# Fitting a minibinder to a Flavobacteriaceae excisionase

A tryptophan on a β-strand marked this binding site, its broad indole ring lying in a hydrophobic patch bordered by exposed backbone. The target was an excisionase family DNA binding protein from Flavobacteriaceae, and the binder was a three-helix minibinder of 82 residues. All structures and outcomes here were computed, not measured.

Target sequence: MSEFLNHHRFKDEIWMTTNEAQQFFKVSRSTLYRWCQTKLVPYTLMGGTRYFPKHFIETLMGQYLNNKPFE

Starting binder: QLPTADELFSEEEAEDFGASFKALVRKHVAKGNKLSDAERTVAEQKEALKKTKEPELKKLYGMVLDVMDKVAAEVRAELAAQ

A model of the two together, with the target as the first chain:
């Protein structure tokens, strides 16, 4: 069951605003901005607001960012 | 054992990711927001990625940005046909 769901983990991707990403990842706005500047996370800009793909970044942070002290 | 970029971002997952991004972009364009904002930020991220030295991270971000770039081009083409 869970293995089957992993094949579609981006099917319901959630694009979080900056404020939502701050709350979800428990980081300051300046930290999130630094992630964008150092290219740790992908994002887009629409209507003056940055949007961050929640599930993709979760996967990235769980597999690469926590083991890579890039800062 | 860390998964490879291909294991994290298969063709099927790239299609799913692209579809969600396209929905976001189309929603904002329908409100009158500029597609050029998305096009510019994808281009900026692709340019900055050229300086990234980590091979698997560079590959993964490249795959994601290529999907986003393709989706933005699709929306641009839709607008031009209207």
């Amino acid at each position: 069951m869970s293995e089957f769901l992993n094949h579609h983990r981006f099917k319901d991707e959630i694009w979080m605003t900056t404020n939502e990403a701050q709350q979800f990842f428990k980081v300051s706005r300046s930290t999130l901005y630094r992630w964008c500047q150092t290219k740790l996370v992908p994002y887009t800009l629409m209507g003056g607001t940055r949007y961050f793909p929640k599930h993709f970044i979760e996967t990235l942070m769980g597999q690469y960012l926590n083991n890579k002290p890039f800062e | 054992q860390l998964p490879t970029a291909d294991e994290l971002f298969s063709e099927e997952e790239a299609e799913d990711f692209g579809a969600s991004f396209k929905a976001l972009v189309r929603k904002h364009v329908a409100k009158g927001n500029k597609l050029s904002d998305a096009e510019r930020t994808v281009a900026e991220q692709k340019e900055a990625l050229k300086k990234t030295k980590e091979p698997e991270l560079k590959k993964l971000y490249g795959m994601v940005l290529d999907v986003m770039d393709k989706v933005a081009a699709e929306v641009r083409a839709e607008l031009a046909a209207q």

Each mutant was made from the working design, meaning the best design up to that point, and was compared with it.

## The helices facing the target's strands

Phe21→Asp + Gln45→Asp seemed to hurt predicted binding severely. In binder helix 1, Phe21 had rested against the target's Trp15 and Thr44, while Gln45 in helix 2 had hydrogen-bonded to the backbone of target Tyr43. The mutant could not be placed reliably, so its contacts were unknown. Burying carboxylates beside an indole and a backbone edge was probably costly, though neither mutation was tested alone.

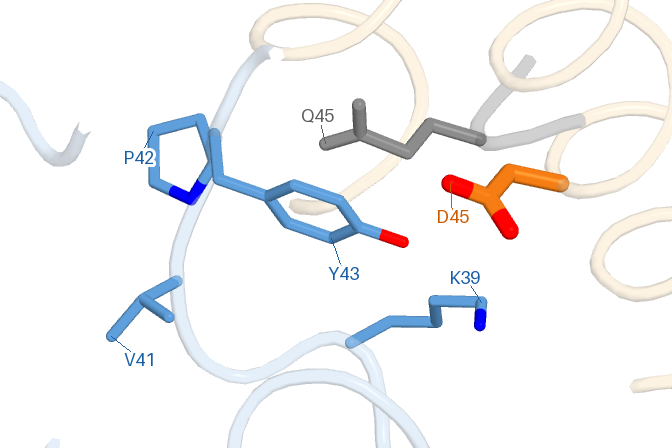
Gln45→Asp, overlaid on the earlier design's pose near target Lys39, Val41, Pro42 and Tyr43, with the old side chain gray, the new one orange and target residues blue. Only one of the repeated predictions is pictured each time, with dashes for its possible hydrogen bonds; the text follows the consensus of the predictions, so the two can differ.

With Glu12→Leu + Gln45→Tyr in place, the binder was predicted to bind far worse. Leu12 exchanged a hydrogen bond to target His8 for contact with target Phe56. Tyr45 bonded to the backbone of target Lys39 but let go of Tyr43, and binder Val64 left target Pro42. The long phenol may have fitted this edge poorly, although the lost His8 bond could also have mattered.

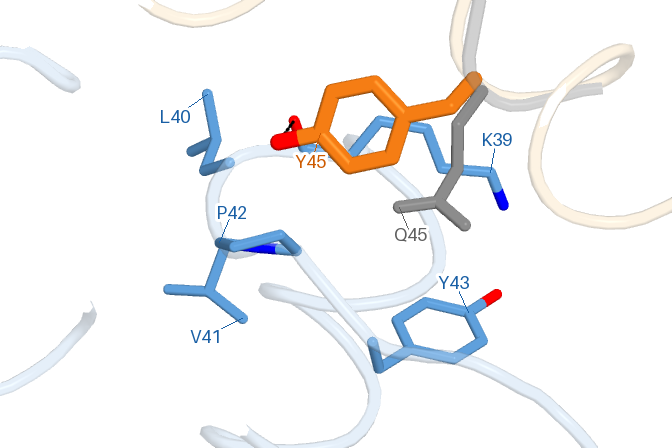
Gln45→Tyr beside the target stretch from Lys39 to Tyr43.

When Glu13→Asp + Thr41→Val was applied, computed binding stayed about flat. The shorter Asp13 lost the salt bridge to target Arg9 while remaining against Phe10. Val41, with a methyl in place of threonine's hydroxyl, kept the target's Tyr43 and Leu45 and added Thr44. The effects were either small or offsetting, and the starting design was retained.

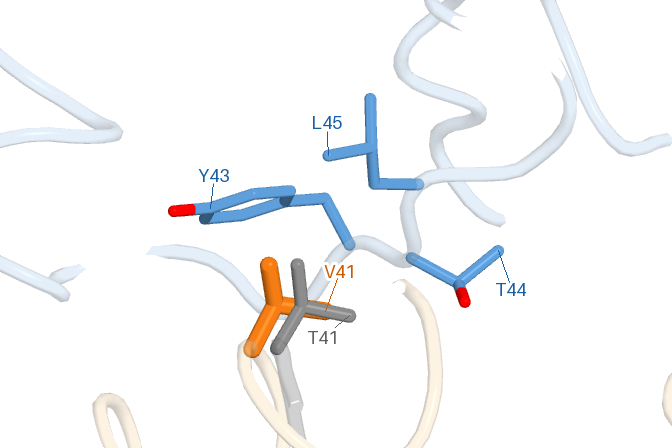
Thr41→Val with target Tyr43, Thr44 and Leu45.

Predicted affinity after Leu24→Ile + Val29→Gly was reduced. Ile24 met the target's Trp15 and Tyr51 just as leucine had, and binder position 29 only grazed target Met46 in either form, so these contacts did not explain the drop. Glycine and β-branched isoleucine both suit helices less well than leucine does, and helix 1 may have been less stable.

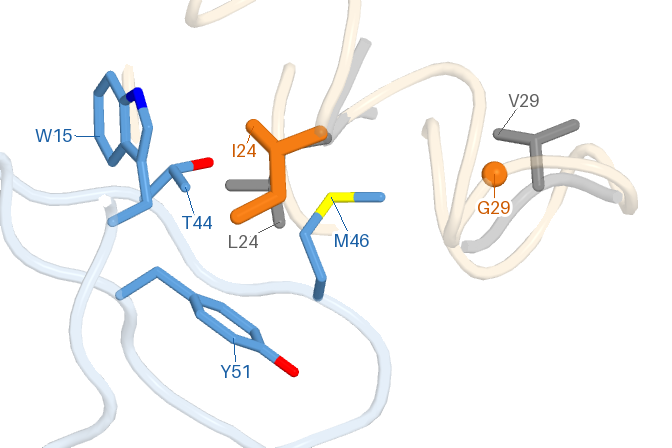
Leu24→Ile + Val29→Gly with target Trp15, Thr44, Met46 and Tyr51.

## The binder's N-terminal region and the target's backbone edge

The Glu7→Lys + Glu13→Asp mutant was modelled as neither stronger nor weaker than the working design. Binder Glu7 had only brushed target Arg9, and lysine found no lasting partner. Asp13 again gave up the salt bridge to Arg9 without an evident penalty, suggesting that this ion pair contributed little. The mutant was set aside.

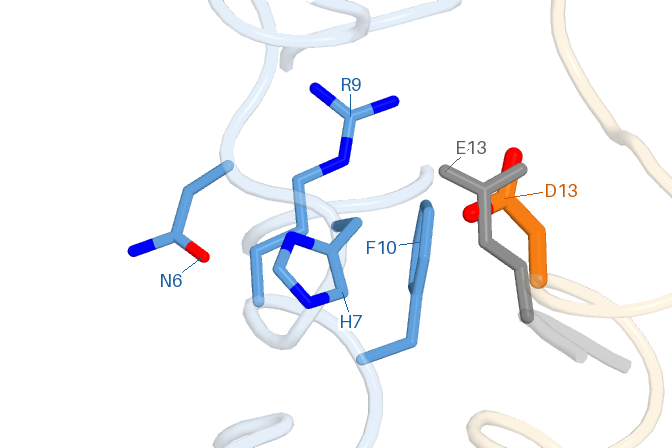
Glu13→Asp with target Asn6, His7, Arg9 and Phe10.

Phe9→Tyr + Gln45→His appeared to help predicted binding, and this mutant became the working design. Tyr9 kept phenylalanine's contacts with target Phe10 and Phe56. His45 preserved the hydrogen bond to the target's Tyr43 backbone, added another to the Val41 backbone, and lay against Lys39 and Pro42. A compact imidazole can both donate and accept hydrogen bonds, which plausibly suited this edge, although the share owed to Tyr9 could not be separated.

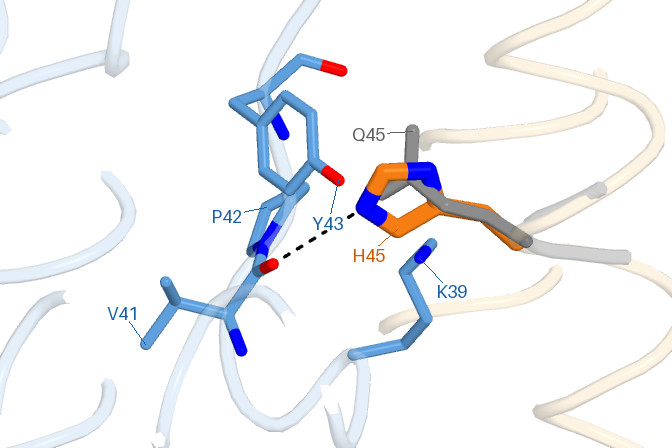
Gln45→His with target Lys39, Val41, Pro42 and Tyr43.

Carrying Ala38→Phe + Leu57→Ile, the binder was expected to bind about as well as before. Ala38 had formed a main-chain hydrogen bond with target Leu45, whereas Phe38 leaned on target Met46 instead. In helix 3, Ile57 kept the target's Tyr64 and traded its Leu60 for Gln63. New packing may have compensated for the lost bond, but neither mutation was carried forward.

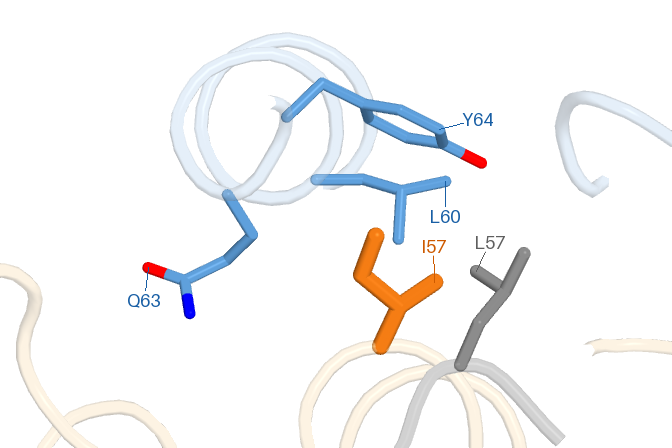
Leu57→Ile with target Leu60, Gln63 and Tyr64.

## Around the target's Phe56

Once Glu13→Asp + Val64→Gly was applied, computed binding went up, and both mutations joined the working design. Binder Glu13 had by then touched only target Phe10; Asp13 kept that contact and hydrogen-bonded to target His7. Gly64 largely withdrew from target Phe56, which binder Phe17 now reached. Removing the valine may have let the helices settle differently. Asp13 had appeared in two neutral mutants, so the gain could have reflected Gly64, the changed background or the combination.

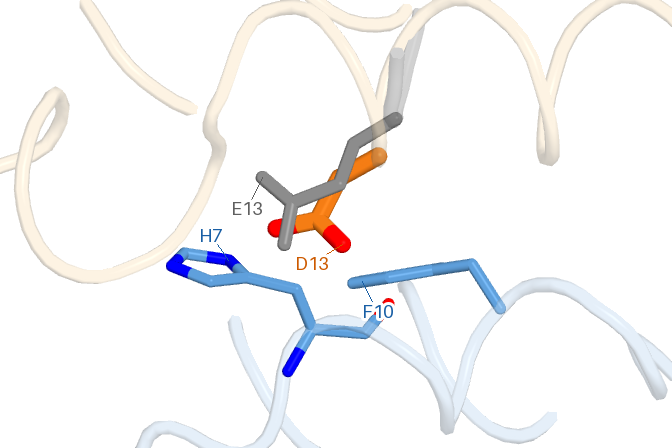
Glu13→Asp with target His7 and Phe10.

Modelled affinity fell after Asp37→Glu + Leu60→Met. Binder Glu37 extended beyond target Leu45 to Met46 and bonded to the backbone of Gly47 and Gly48. Binder Met60 kept the target's Phe56, Thr59 and Leu60 and added Tyr64. Meanwhile, binder Leu2, Pro3 and Leu57 lost interactions with target Gln63. That shift, or the cost of ordering more flexible side chains, may have outweighed the added contacts.

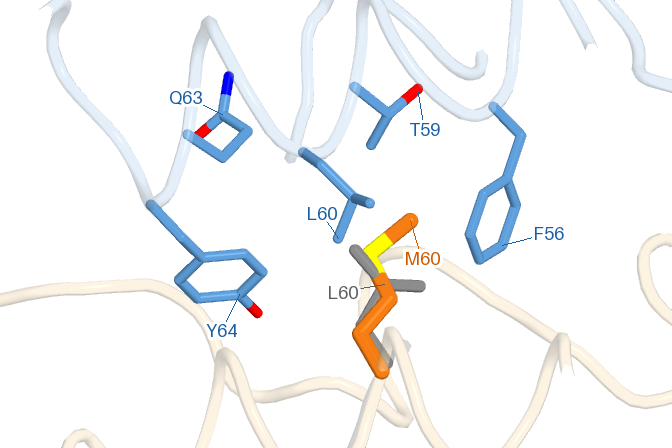
Binder Leu60→Met with target Phe56, Thr59, Leu60, Gln63 and Tyr64.

The Ala38→Phe + Gly64→Leu mutant was predicted to be much the weaker binder. Ala38 had bonded to the backbone of target Leu45 and Gly64 had skimmed target Phe56, but no dependable arrangement emerged for the mutant. Since Phe38 had been tolerated earlier, crowding by Leu64 was a reasonable suspicion, though the different background left this uncertain.

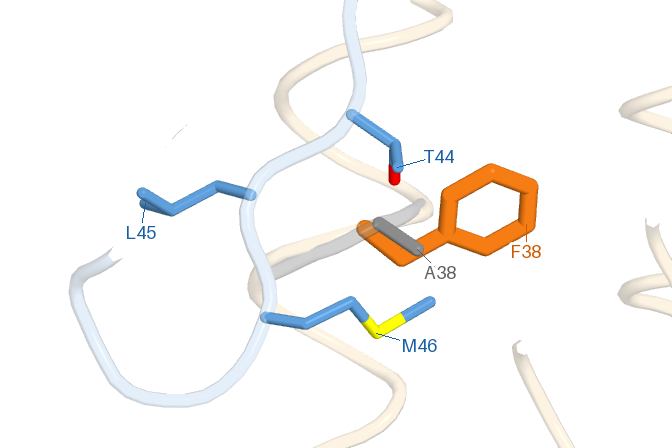
Ala38→Phe with target Thr44, Leu45 and Met46.

## The binder's aromatic side chains

Asp16→Asn + Tyr61→Phe seemed to harm computed binding. Asn16 stayed against target Phe10 and Lys11, though without aspartate's charge. In helix 3, Phe61 still lay on the target's Val41, Pro42 and Leu60, but the hydrogen bonds to the backbone of Lys39 and Val41 vanished with the hydroxyl. Binder His45 also lost its bond to target Tyr43. Hydrophobic contact alone was probably insufficient at this polar edge.

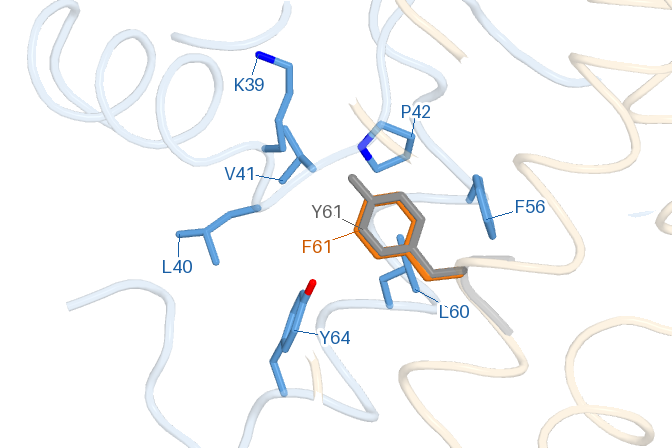
Tyr61→Phe with target Lys39 to Pro42, Phe56, Leu60 and Tyr64.

With Phe21→Trp + Glu56→Ser in place, the design bound far worse in the prediction. Trp21 retained target Trp15 and Thr44 and even hydrogen-bonded to the latter, while binder position 56 remained at the fringe of target Gln63. However, binder Ala38 lost its main-chain bond to target Leu45, and binder Met68 left Trp15. The larger ring may have wedged the neighbouring surfaces apart.

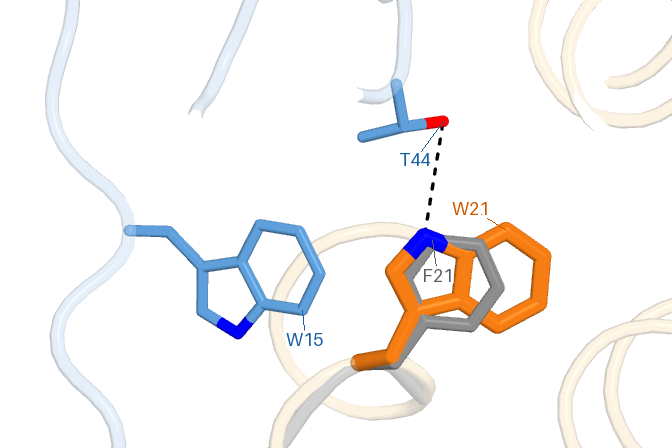
Phe21→Trp with target Trp15 and Thr44.

When Ser20→Pro + Tyr61→Ile was introduced, expected binding went down. Pro20 lacked serine's hydrogen bond to target Trp15 and may also have strained helix 1. Ile61 reached only target Leu60, giving up Pro42 and the backbone bonds to Lys39 and Val41. Either mutation could have been responsible, but the result agreed with a preference for tyrosine at binder position 61.

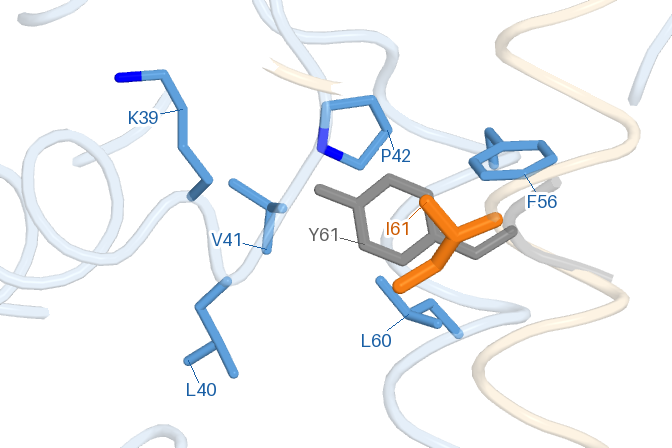
Tyr61→Ile with target Lys39 to Pro42, Phe56 and Leu60.

## The rim near the target's Gln63

Computed affinity after Leu57→Arg + Met68→Leu was lower. Binder Leu57 had nestled against target Gln63 and Tyr64; arginine instead bonded to the backbone of target Leu40, and binder Pro3 lost its bond to Gln63. Leu68 touched target Trp15 as methionine had. The new polar contact perhaps failed to repay the packing surrendered at the rim.

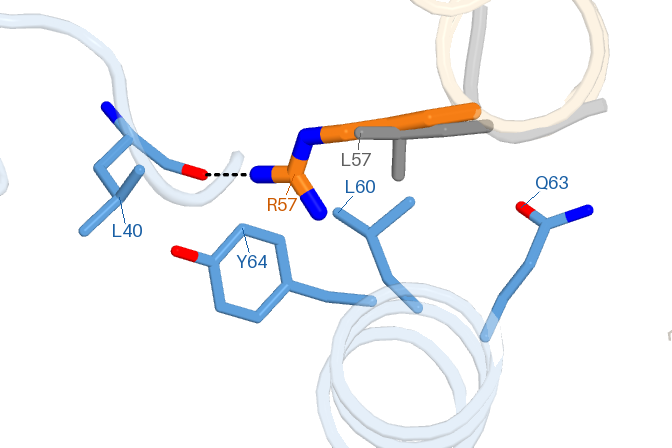
Leu57→Arg with target Leu40, Leu60, Gln63 and Tyr64.

The Leu8→Ile + Asp13→Asn mutant was modelled as weaker than the working design. In the binder's N-terminal loop, Ile8 kept target Thr59 but lost Gln63 and the backbone hydrogen bond to Arg9. Asn13 lost the bond to target His7 and scarcely reached Phe10. Binder Asp16 and Phe17 also shed contacts, suggesting that the loop and the start of helix 1 had loosened together.

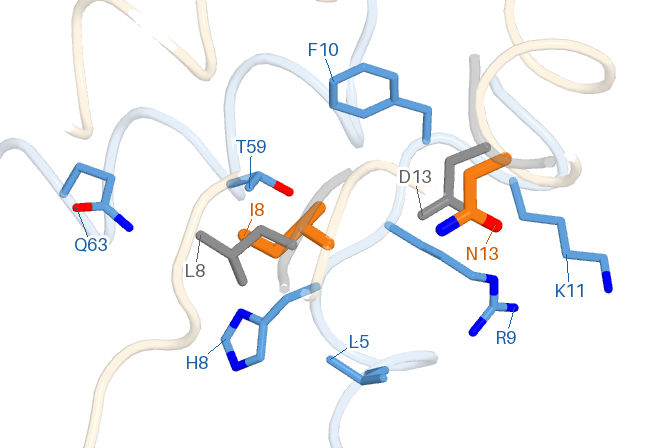
Leu8→Ile + Asp13→Asn with target Leu5, His8 to Lys11, Thr59 and Gln63.

Pro3→Ser + Leu57→Glu appeared to weaken predicted binding. Pro3 had touched target Phe4 and bonded through its backbone to target Gln63, whereas Ser3 held no stable contact. Glu57 hardly met the target's Gln63 and Tyr64, and binder His45 lost its bonds to the target backbone. A new salt bridge from binder Glu54 to target Lys68 apparently did not compensate.

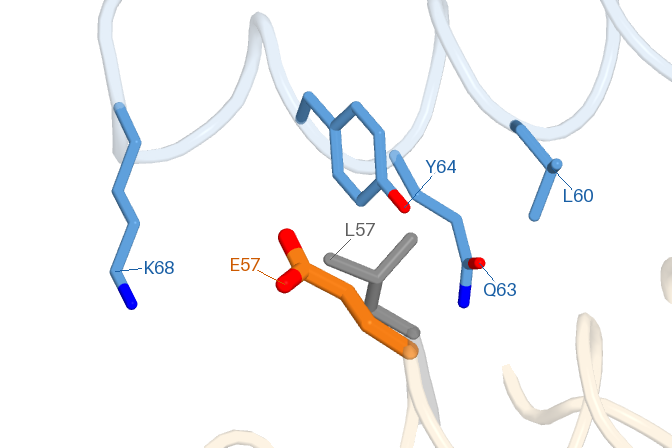
Leu57→Glu with target Leu60, Gln63, Tyr64 and Lys68.

## The interface as a whole

The best design in the series carried Phe9→Tyr + Glu13→Asp + Gln45→His + Val64→Gly. Its predicted binding ranked far above that of the start, and its interface was modelled with confidence.

Final binder: QLPTADELYSEEDAEDFGASFKALVRKHVAKGNKLSDAERTVAEHKEALKKTKEPELKKLYGMGLDVMDKVAAEVRAELAAQ

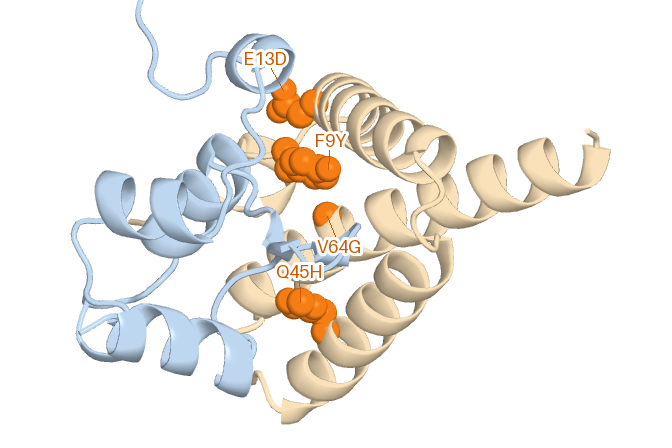
The final complex, with the target pale blue, the binder pale orange and side chains that differ from the start as orange spheres.

The predictions favored a binder that covered the target's Phe10, Trp15, Tyr51 and Phe56 with well-fitted hydrophobic groups, here Tyr9, Phe17, Phe21 and Leu24. Along the target backbone from Lys39 to Tyr43, they favored rings able to hydrogen-bond, as binder His45 and Tyr61 did. The preferred binder also had Pro3, Leu8 and Leu57 around target Gln63, an aspartate at position 13 beside target His7, and minimal bulk at position 64.

Because mutations came in pairs, the warnings for single positions remained inferences. In the binder, the predictions argued against charge or extra bulk at 21, aspartate or tyrosine at 45, charge at 57, loss of the hydroxyl at 61, leucine at 64, and helix-breaking residues in helix 1. Added contacts tended not to help when existing backbone hydrogen bonds were lost in exchange.